Interviewer: The target is L-dopachrome isomerase from Streptophytina: MPTLNLFTNIPVDAVTTSDILKDATKALSKIIGKPESYVMVVMHGGVPIVFAGTEAPAAFAEVISIGGLGQSVNAKLSSTIADILQTKLSIDSSRFYIKFFDSPRPFFGFNGTTF

The starting nanobody, numbered sequentially along its chain, is: QWQLVESGGGLVQAGGSLRLSCTASGFTVSTVWMGWYRQTAGNEREWVAFIEPEGEINYADSVEGRFTISRDNAKNTVYLQMNSLKPEDTAVYYCAAEGRDPSVGKYKEYWGQGTPVTVSS

Here is the predicted structure of the unmutated complex.
């Protein structure tokens, strides 16, 4: 159930997209402490973004999880996803926002029902 | 009703070993995701190790190479073998299970009562 929704104004080719999806899946699983089979990563490249009045490379992400979030976990996720974006897309961490959402089980749907 | 009972905690010197046990009732340990967590006073509970129904195993970086999770289906029990223990491993260790509970028709997370582990220097 850990879900990463990731947006960037950088166009991202299919190979780089696949690499980011794999690296992010491992990162979410290891840091949040949920099996990779529960992890979803969504990538949106080439999306218009203005940050601080400029269209320079930037990203925005949302992490949704049923538990497993907190101050230390969120800090680790923030730095790890920022490192992936820097390494794969050359996006500076100072131009990246990430928001964390703790979801109650009834507000998260899966397999025709809720958790 | 699903229940998890941990045992095997205690006091051990640094460099020593302990084996934690988690015995389940109300479900079969091989049909659900099983894991170990730990918590120090005043801190968030952190994950330690997982075993999936198909047998895939994962460890937190801080314990990889030192801890081993395993499952004994005949005893309906999951183990955590903790070797090369360090003072920073001192915590209350919890067993957890997550899967579909037919009695409520939803995916549920269940916890044991916890077993304390103290590693002295």
């Amino acid at each position: 159930m850990p879900t990463l929704n990731l947006f960037t104004n950088i166009p991202v080719d299919a190979v780089t997209t696949s690499d980011i999806l794999k690296d992010a899946t491992k990162a979410l699983s290891k840091i949040i402490g949920k099996p990779e089979s529960y992890v979803m990563v969504v990538m949106h490249g080439g999306v218009p973004i203005v940050f601080a009045g400029t269209e320079a490379p930037a990203a925005f992400a949302e992490v949704i999880s049923i538990g497993g979030l907190g101050q230390s976990v969120n800090a680790k996720l923030s730095s790890t996803i920022a490192d992936i974006l820097q390494t794969k897309l050359s996006i500076d961490s100072s131009r990246f926002y990430i928001k964390f959402f703790d979801s109650p089980r009834p507000f998260f749907g899966f397999n025709g029902t809720t958790f | 009703q699903w229940q998890l009972v941990e045992s095997g905690g205690g006091l051990v010197q640094a460099g020593g070993s302990l084996r934690l046990s988690c015995t389940a009732s109300g479900f079969t340990v091989s049909t659900v995701w099983m894991g170990w967590y730990r918590q120090t006073a005043g801190n968030e509970r952190e994950w330690v190790a997982f075993i999936e129904p198909e047998g895939e195993i994962n460890y937190a970086d801080s314990v990889e190479g030192r801890f081993t999770i395993s499952r004994d289906n005949a005893k309906n029990t999951v183990y955590l073998q903790m070797n090369s223990l360090k003072p920073e491993d001192t915590a209350v260790y919890y067993c957890a299970a997550e899967g579909r509970d037919p009695s409520v028709g939803k995916y549920k997370e269940y916890w044991g009562q916890g077993t304390p582990v103290t590693v002295s220097s």

Every structure and every statement about binding here comes from computation, not from experiment.

What does F50Y, in the binder's CDR2, do?

Designer: Predicted affinity is lower than for the starting design. Tyrosine adds a polar hydroxyl to the phenylalanine ring, but neither design can be placed reliably on the target, so no contact explains the loss.

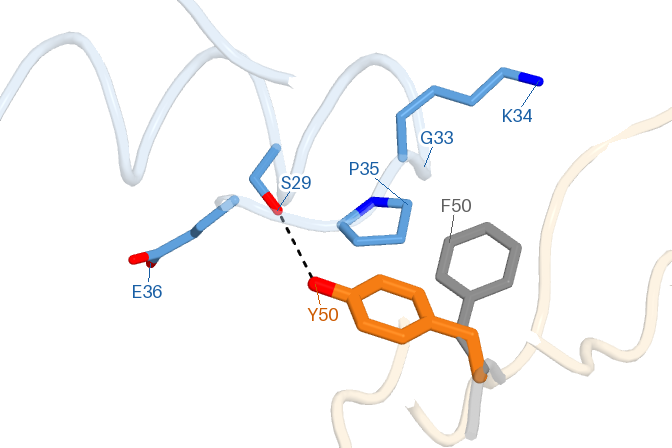
F50Y near target Gly33, Lys34 and Pro35, with the old side chain in gray, the new one in orange and target residues in blue. Throughout, dashed lines are the polar contacts of just the one model drawn; the text goes by what most predictions agree on, which may be fewer bonds.

Interviewer: And E52Q, in the same loop?

Designer: It is expected to hurt. Glutamine keeps the length of glutamate while removing its charge. The binding position is again uncertain, leaving the cause open, and the start remains the running best.

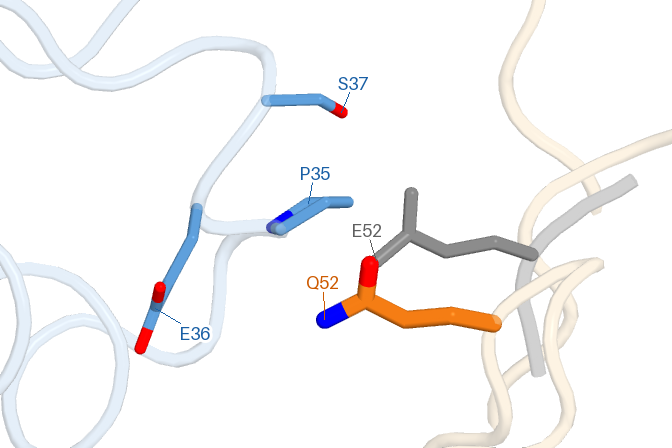
E52Q beside target Pro35, Glu36 and Ser37.

Interviewer: What about E52D?

Designer: Predicted affinity increases, making this the running best. The binder now takes a defined position, with its Asp52 against Pro35 in a target loop. Aspartate keeps the negative charge but is one methylene shorter, so a compact acidic side chain may fit better beside the proline ring.

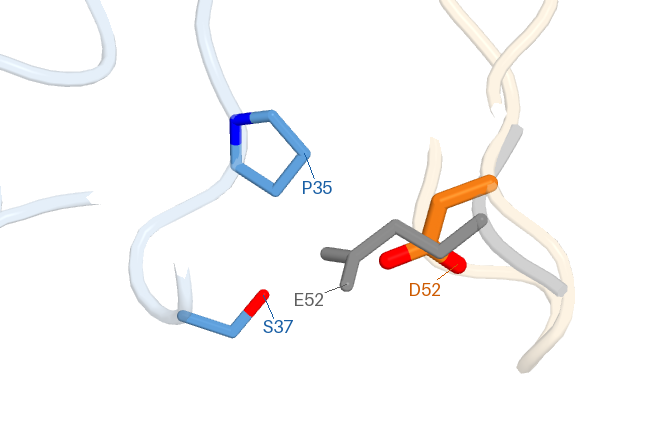
E52D with target Pro35 and Ser37.

Interviewer: With Asp52 carried forward, how does E56Q in CDR2 fare?

Designer: Predicted affinity decreases. Binder Glu56 rests against target Pro35, close to the like charge of target Glu36. Gln56 removes that apparent repulsion and contacts Glu36, but gives up the proline. The lost packing may matter more than the relief of charge.

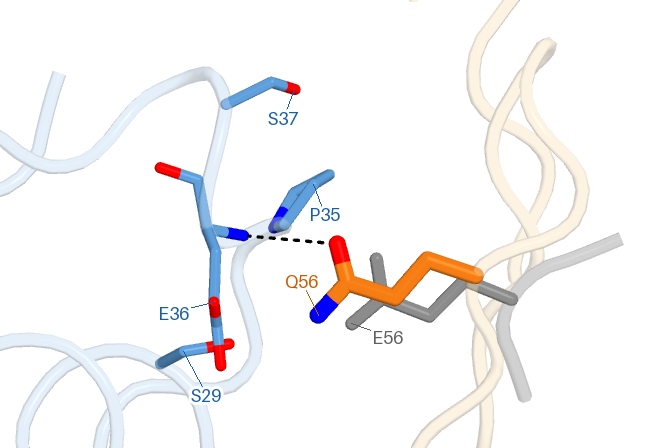
E56Q among target Ser29, Pro35, Glu36 and Ser37.

Interviewer: What happens with E109Y, in CDR3?

Designer: Predicted affinity is far lower. Binder Glu109 lies against target Arg105 and forms a salt bridge with it, whereas the tyrosine design has no dependable placement. A bulky neutral ring probably cannot replace an acid facing this positive side chain.

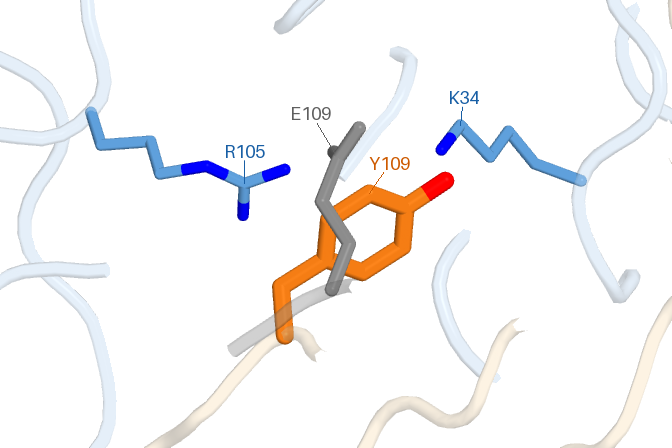
E109Y near target Lys34 and Arg105.

Interviewer: And Y107M, also in CDR3?

Designer: It is expected to help, and it joins Asp52 in the running best. Binder Tyr107 contacts target Phe115 and hydrogen-bonds through its backbone to target Arg105. Met107 nestles against both Phe110 and Phe115 of the target. Its flexible, nonpolar chain may adapt to these aromatic loop residues better than a rigid ring does.

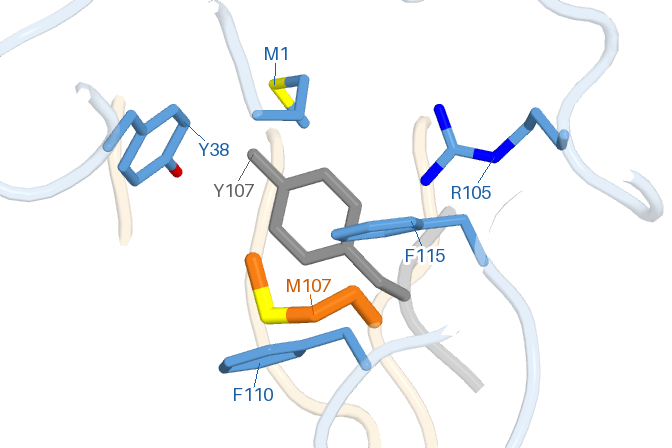
Y107M with target Tyr38, Arg105, Phe110 and Phe115.

Interviewer: How does the CDR2 pair D52Y/Y59F compare?

Designer: Predicted affinity decreases sharply. In the running best, binder Asp52 meets target Pro35, and the backbone of binder Tyr59 hydrogen-bonds to target Lys30. The new design finds no clear position. Phenylalanine could still make a backbone bond, which casts suspicion on the bulk at 52, but the two effects cannot be separated.

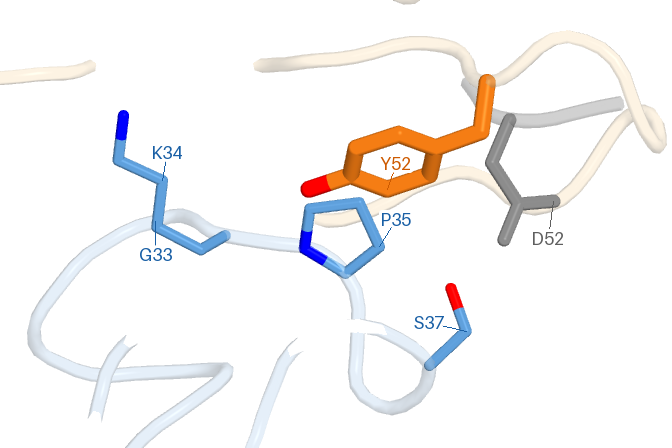
D52Y beside target Gly33, Lys34, Pro35 and Ser37.

Interviewer: What does F50V do?

Designer: It is expected to hurt a great deal. Binder Phe50 lies across the target's Gly33, Lys34 and Pro35, and with valine the arrangement becomes uncertain. Valine is still hydrophobic, but is probably too short to cover that stretch of loop as a flat ring does.

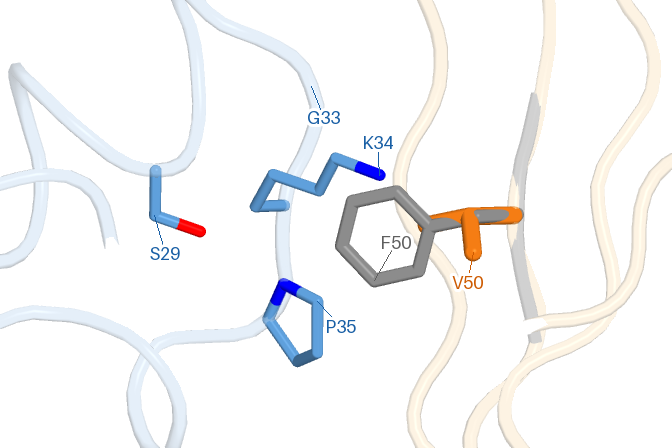
F50V laid onto the earlier design's pose, near target Gly33, Lys34 and Pro35.

Interviewer: And F50S/N58K, both in CDR2?

Designer: Predicted affinity is much lower, and the complex cannot be modelled with confidence. Serine removes the ring covering the target loop. Lysine replaces binder Asn58, which hydrogen-bonds to target Lys30, and could bring positive charges together. Either mutation, or both, could be responsible.

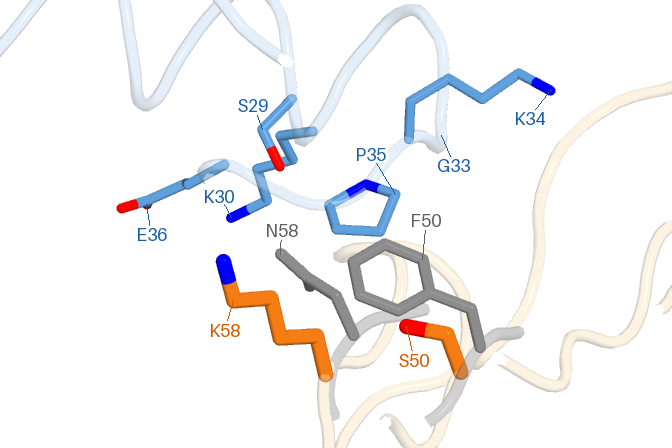
F50S/N58K with target Lys30, Gly33, Lys34 and Pro35.

Interviewer: What about F50N/K108R?

Designer: Predicted affinity decreases steeply, with no reliable placement. Binder Lys108, in CDR3, only grazes target Arg105, and arginine preserves its charge. Trading the binder's Phe50 ring for a small polar amide seems the likelier cause, though this design does not isolate it.

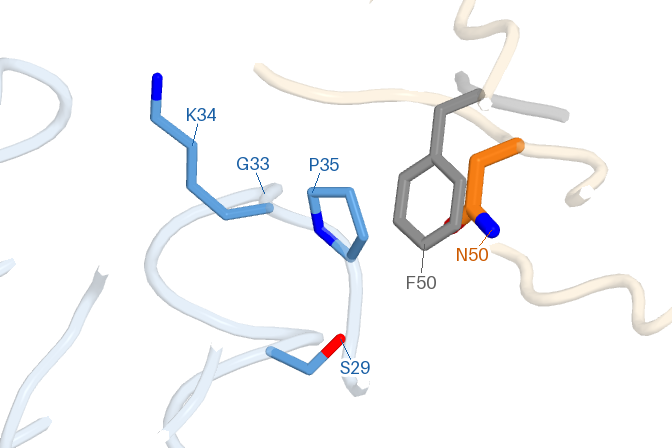
F50N near target Ser29, Gly33, Lys34 and Pro35.

Interviewer: In CDR3, how does E98D/E109Y fare?

Designer: The pair is expected to hurt badly. Binder Glu98 forms salt bridges with target Lys34 and Arg105, and its backbone hydrogen-bonds to target Tyr38. In this running best, binder Glu109 only brushes those basic residues. Shortening one acid and removing the other leaves no settled position, plausibly because the target's positive patch loses its partners.

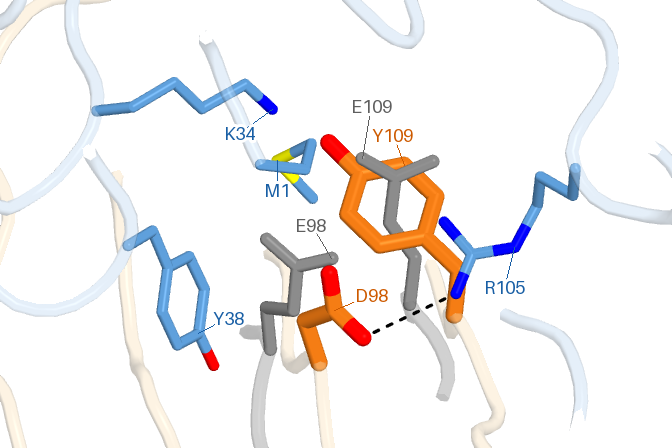
E98D/E109Y with target Met1, Lys34, Tyr38 and Arg105.

Interviewer: And E98N on its own?

Designer: Predicted affinity is far lower, and the binding position is unresolved. Asparagine is shorter and neutral, so it cannot reproduce the salt bridges to target Lys34 and Arg105. As a single mutation, it points directly to the importance of binder Glu98, although it does not distinguish charge from reach.

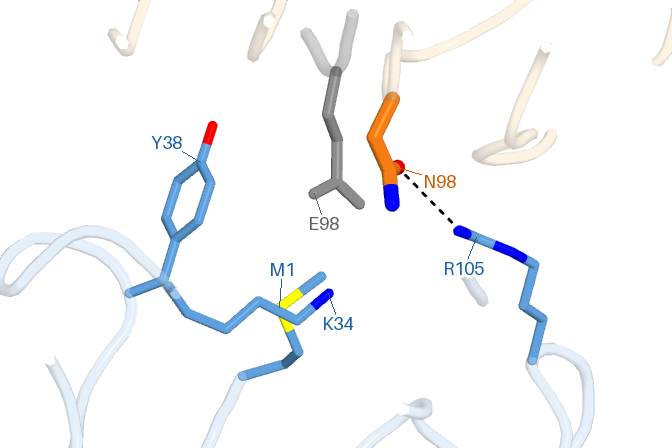
E98N near target Met1, Lys34, Tyr38 and Arg105.

Interviewer: What comes of W33V/G105N, in CDR1 and CDR3?

Designer: Predicted affinity is higher, and both mutations enter the running best. Binder Trp33 contacts target Pro35, while the smaller Val33 meets both Pro35 and the target's helical Tyr38. Binder position 105 only skims target Thr113 before and after, and binder Lys106 loses its contact with target Phe115. A closer fit at 33 is a reasonable guess, but neither mutation can take the credit alone.

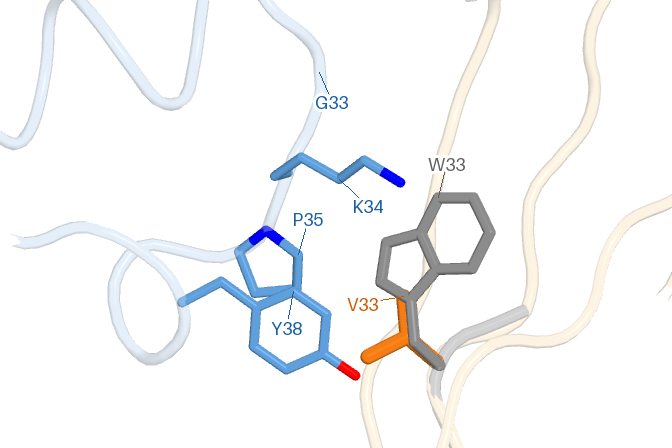
W33V with target Gly33, Lys34, Pro35 and Tyr38.

Interviewer: From there, what does G99Q in CDR3 do?

Designer: Predicted affinity decreases. Either residue makes only glancing contact with target Tyr38, and the differences appear elsewhere. Binder Arg100 gains contact with Tyr38, but binder Lys106 loses a hydrogen bond to target Thr114, and binder Met107 leaves target Phe110. Glycine may permit a loop shape that supports those contacts.

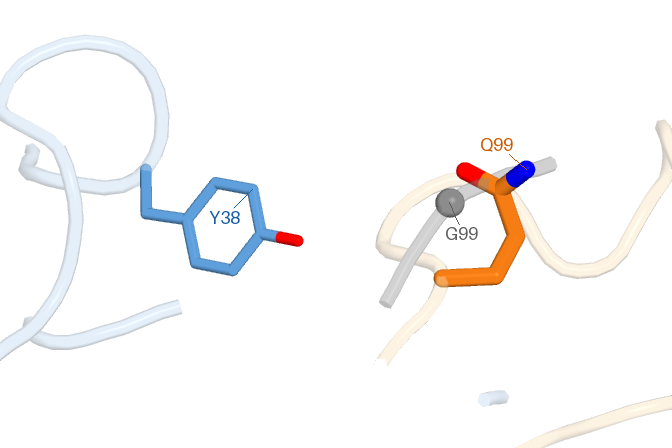
G99Q beside target Tyr38.

Interviewer: How about F50W/Y59R?

Designer: This pair is expected to hurt. Binder Trp50 still covers target Gly33 through Pro35, and binder Arg59 keeps the backbone hydrogen bond to target Lys30. However, binder Asp52 loses its contact with Pro35. The larger ring might displace its neighbor, though the arginine may also contribute.

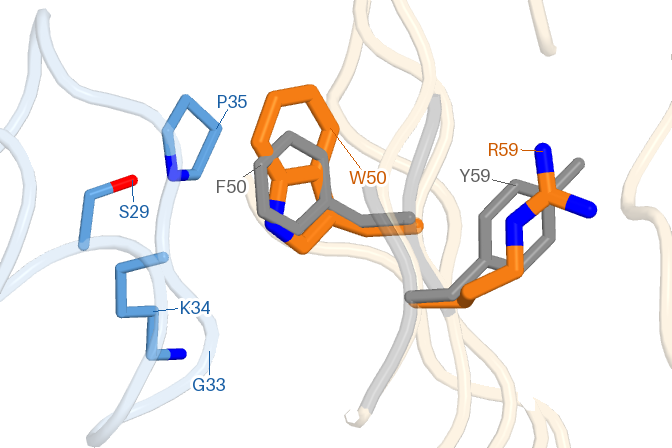
F50W/Y59R with target Ser29, Gly33, Lys34 and Pro35.

Interviewer: What is the effect of V33I?

Designer: Predicted affinity is lower. Isoleucine keeps valine's contacts with target Pro35 and Tyr38, but binder Glu98 no longer rests against that tyrosine. One extra carbon may be enough to crowd this spot, so valine stays.

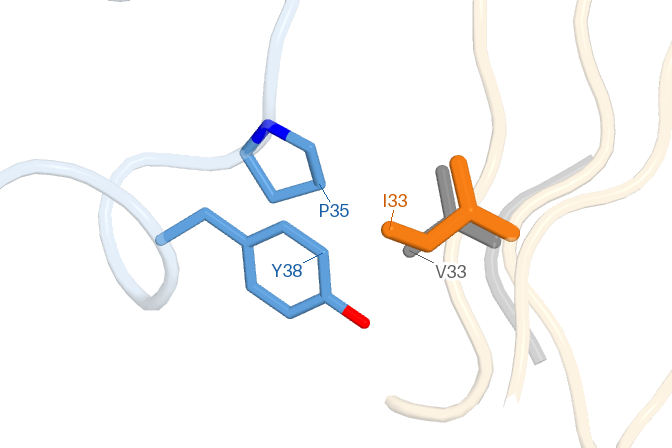
V33I near target Pro35 and Tyr38.

Interviewer: And N58Q?

Designer: Predicted affinity decreases greatly. Binder Asn58 hydrogen-bonds to target Lys30. The longer Gln58 instead bonds to the target's Ser29 and Glu36 backbone, and lies against its Pro35 and Glu36. CDR3 also gains hydrogen bonds to target Asn111, Thr113 and Thr114.

Yet target Lys30 loses its bond to the binder's Tyr59 backbone and its salt bridge with binder Glu64, while binder Asp52 leaves Pro35. This suggests that the network around Lys30 is worth more than the new contacts.

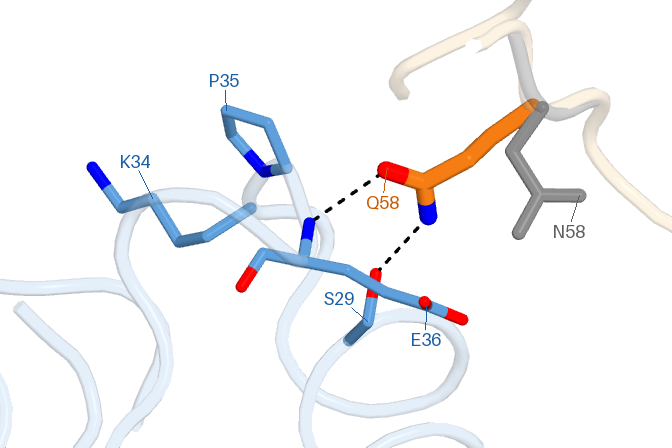
N58Q with the old binder laid onto the new pose, near target Ser29, Lys34, Pro35 and Glu36.

Interviewer: What does the CDR2 charge reversal E54K do?

Designer: It is expected to hurt substantially. Neither residue has a lasting contact with the target, although binder Asp52 again loses touch with target Pro35. The reversal may alter the loop's shape or its longer-range electrostatics, but the contacts do not account for so large a loss.

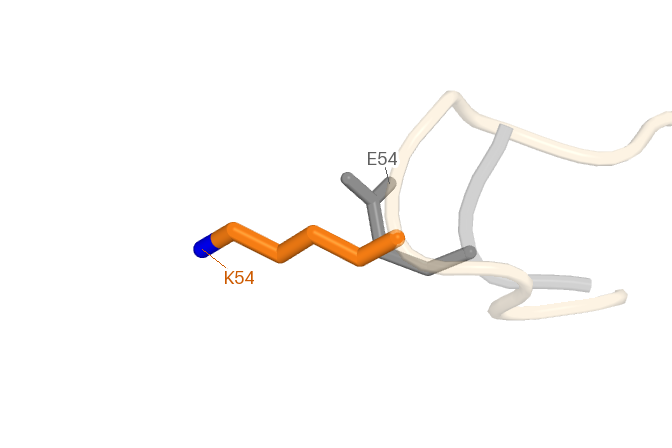
E54K, with no target residue close enough to be drawn.

Interviewer: How does E56D fare?

Designer: Predicted affinity is far lower. Binder Glu56 sits near target Glu36, and the aspartate design has no trustworthy placement. A shorter acid may have less freedom to avoid the like charge. Since glutamine is also expected to hurt, both length and charge may matter here, for reasons the contacts leave unclear.

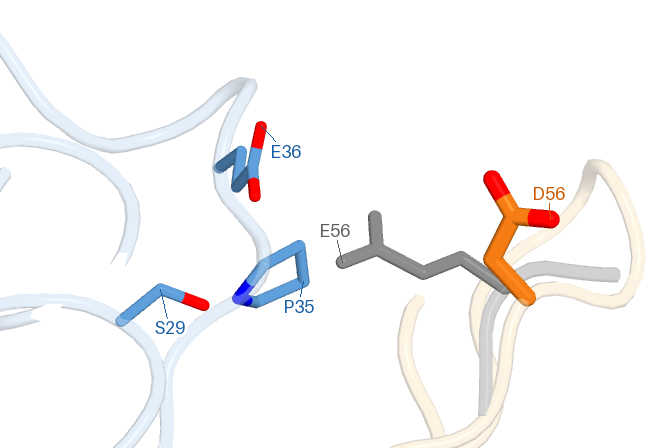
E56D laid onto the earlier design's pose, near target Ser29, Pro35 and Glu36.

Interviewer: Which design is best overall?

Designer: The one carrying W33V/E52D/G105N/Y107M. Its predicted affinity is far higher than the start's, and its interface is modelled with moderate confidence.

Its sequence is: QWQLVESGGGLVQAGGSLRLSCTASGFTVSTVVMGWYRQTAGNEREWVAFIDPEGEINYADSVEGRFTISRDNAKNTVYLQMNSLKPEDTAVYYCAAEGRDPSVNKMKEYWGQGTPVTVSS

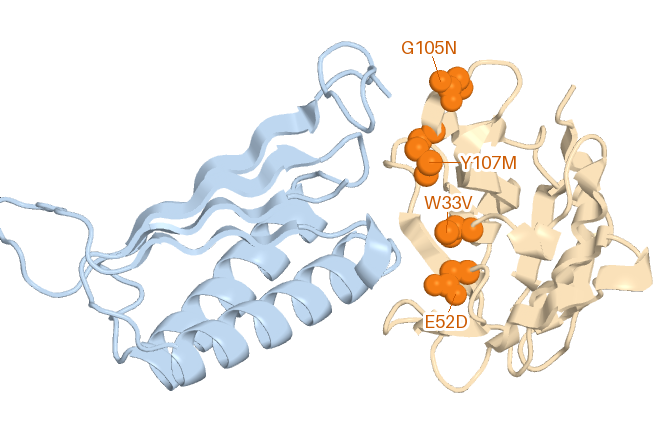
The whole final complex, with the target in pale blue, the binder in pale orange and the side chains that differ from the start as orange spheres.

Interviewer: What does this target want from a binder?

Designer: The predictions favor a closely sized surface over the target's Gly33 to Pro35 loop and Tyr38. On the binder, that means a plain aromatic ring at Phe50, a short acid at Asp52 and a small hydrophobic side chain at Val33. They also favor flexible, nonpolar Met107 against the target's Tyr38, Phe110 and Phe115.

The target's basic residues call for acidic and polar partners. Binder Glu98 pairs with target Lys34 and Arg105, and binder Glu109 also pairs with Lys34. Target Lys30, on a helix, is held by the binder's Asn58, its Tyr59 backbone and its framework acids Asp61 and Glu64, with Asp61 also reaching target Lys76.

In the binder, the predictions argue against removing the acids at 98 and 109, shrinking Phe50 or making it polar, and enlarging Val33, Asn58 or Gly99. They also favor keeping Glu54 and Glu56, even though one has no steady partner and the other sits near a like charge.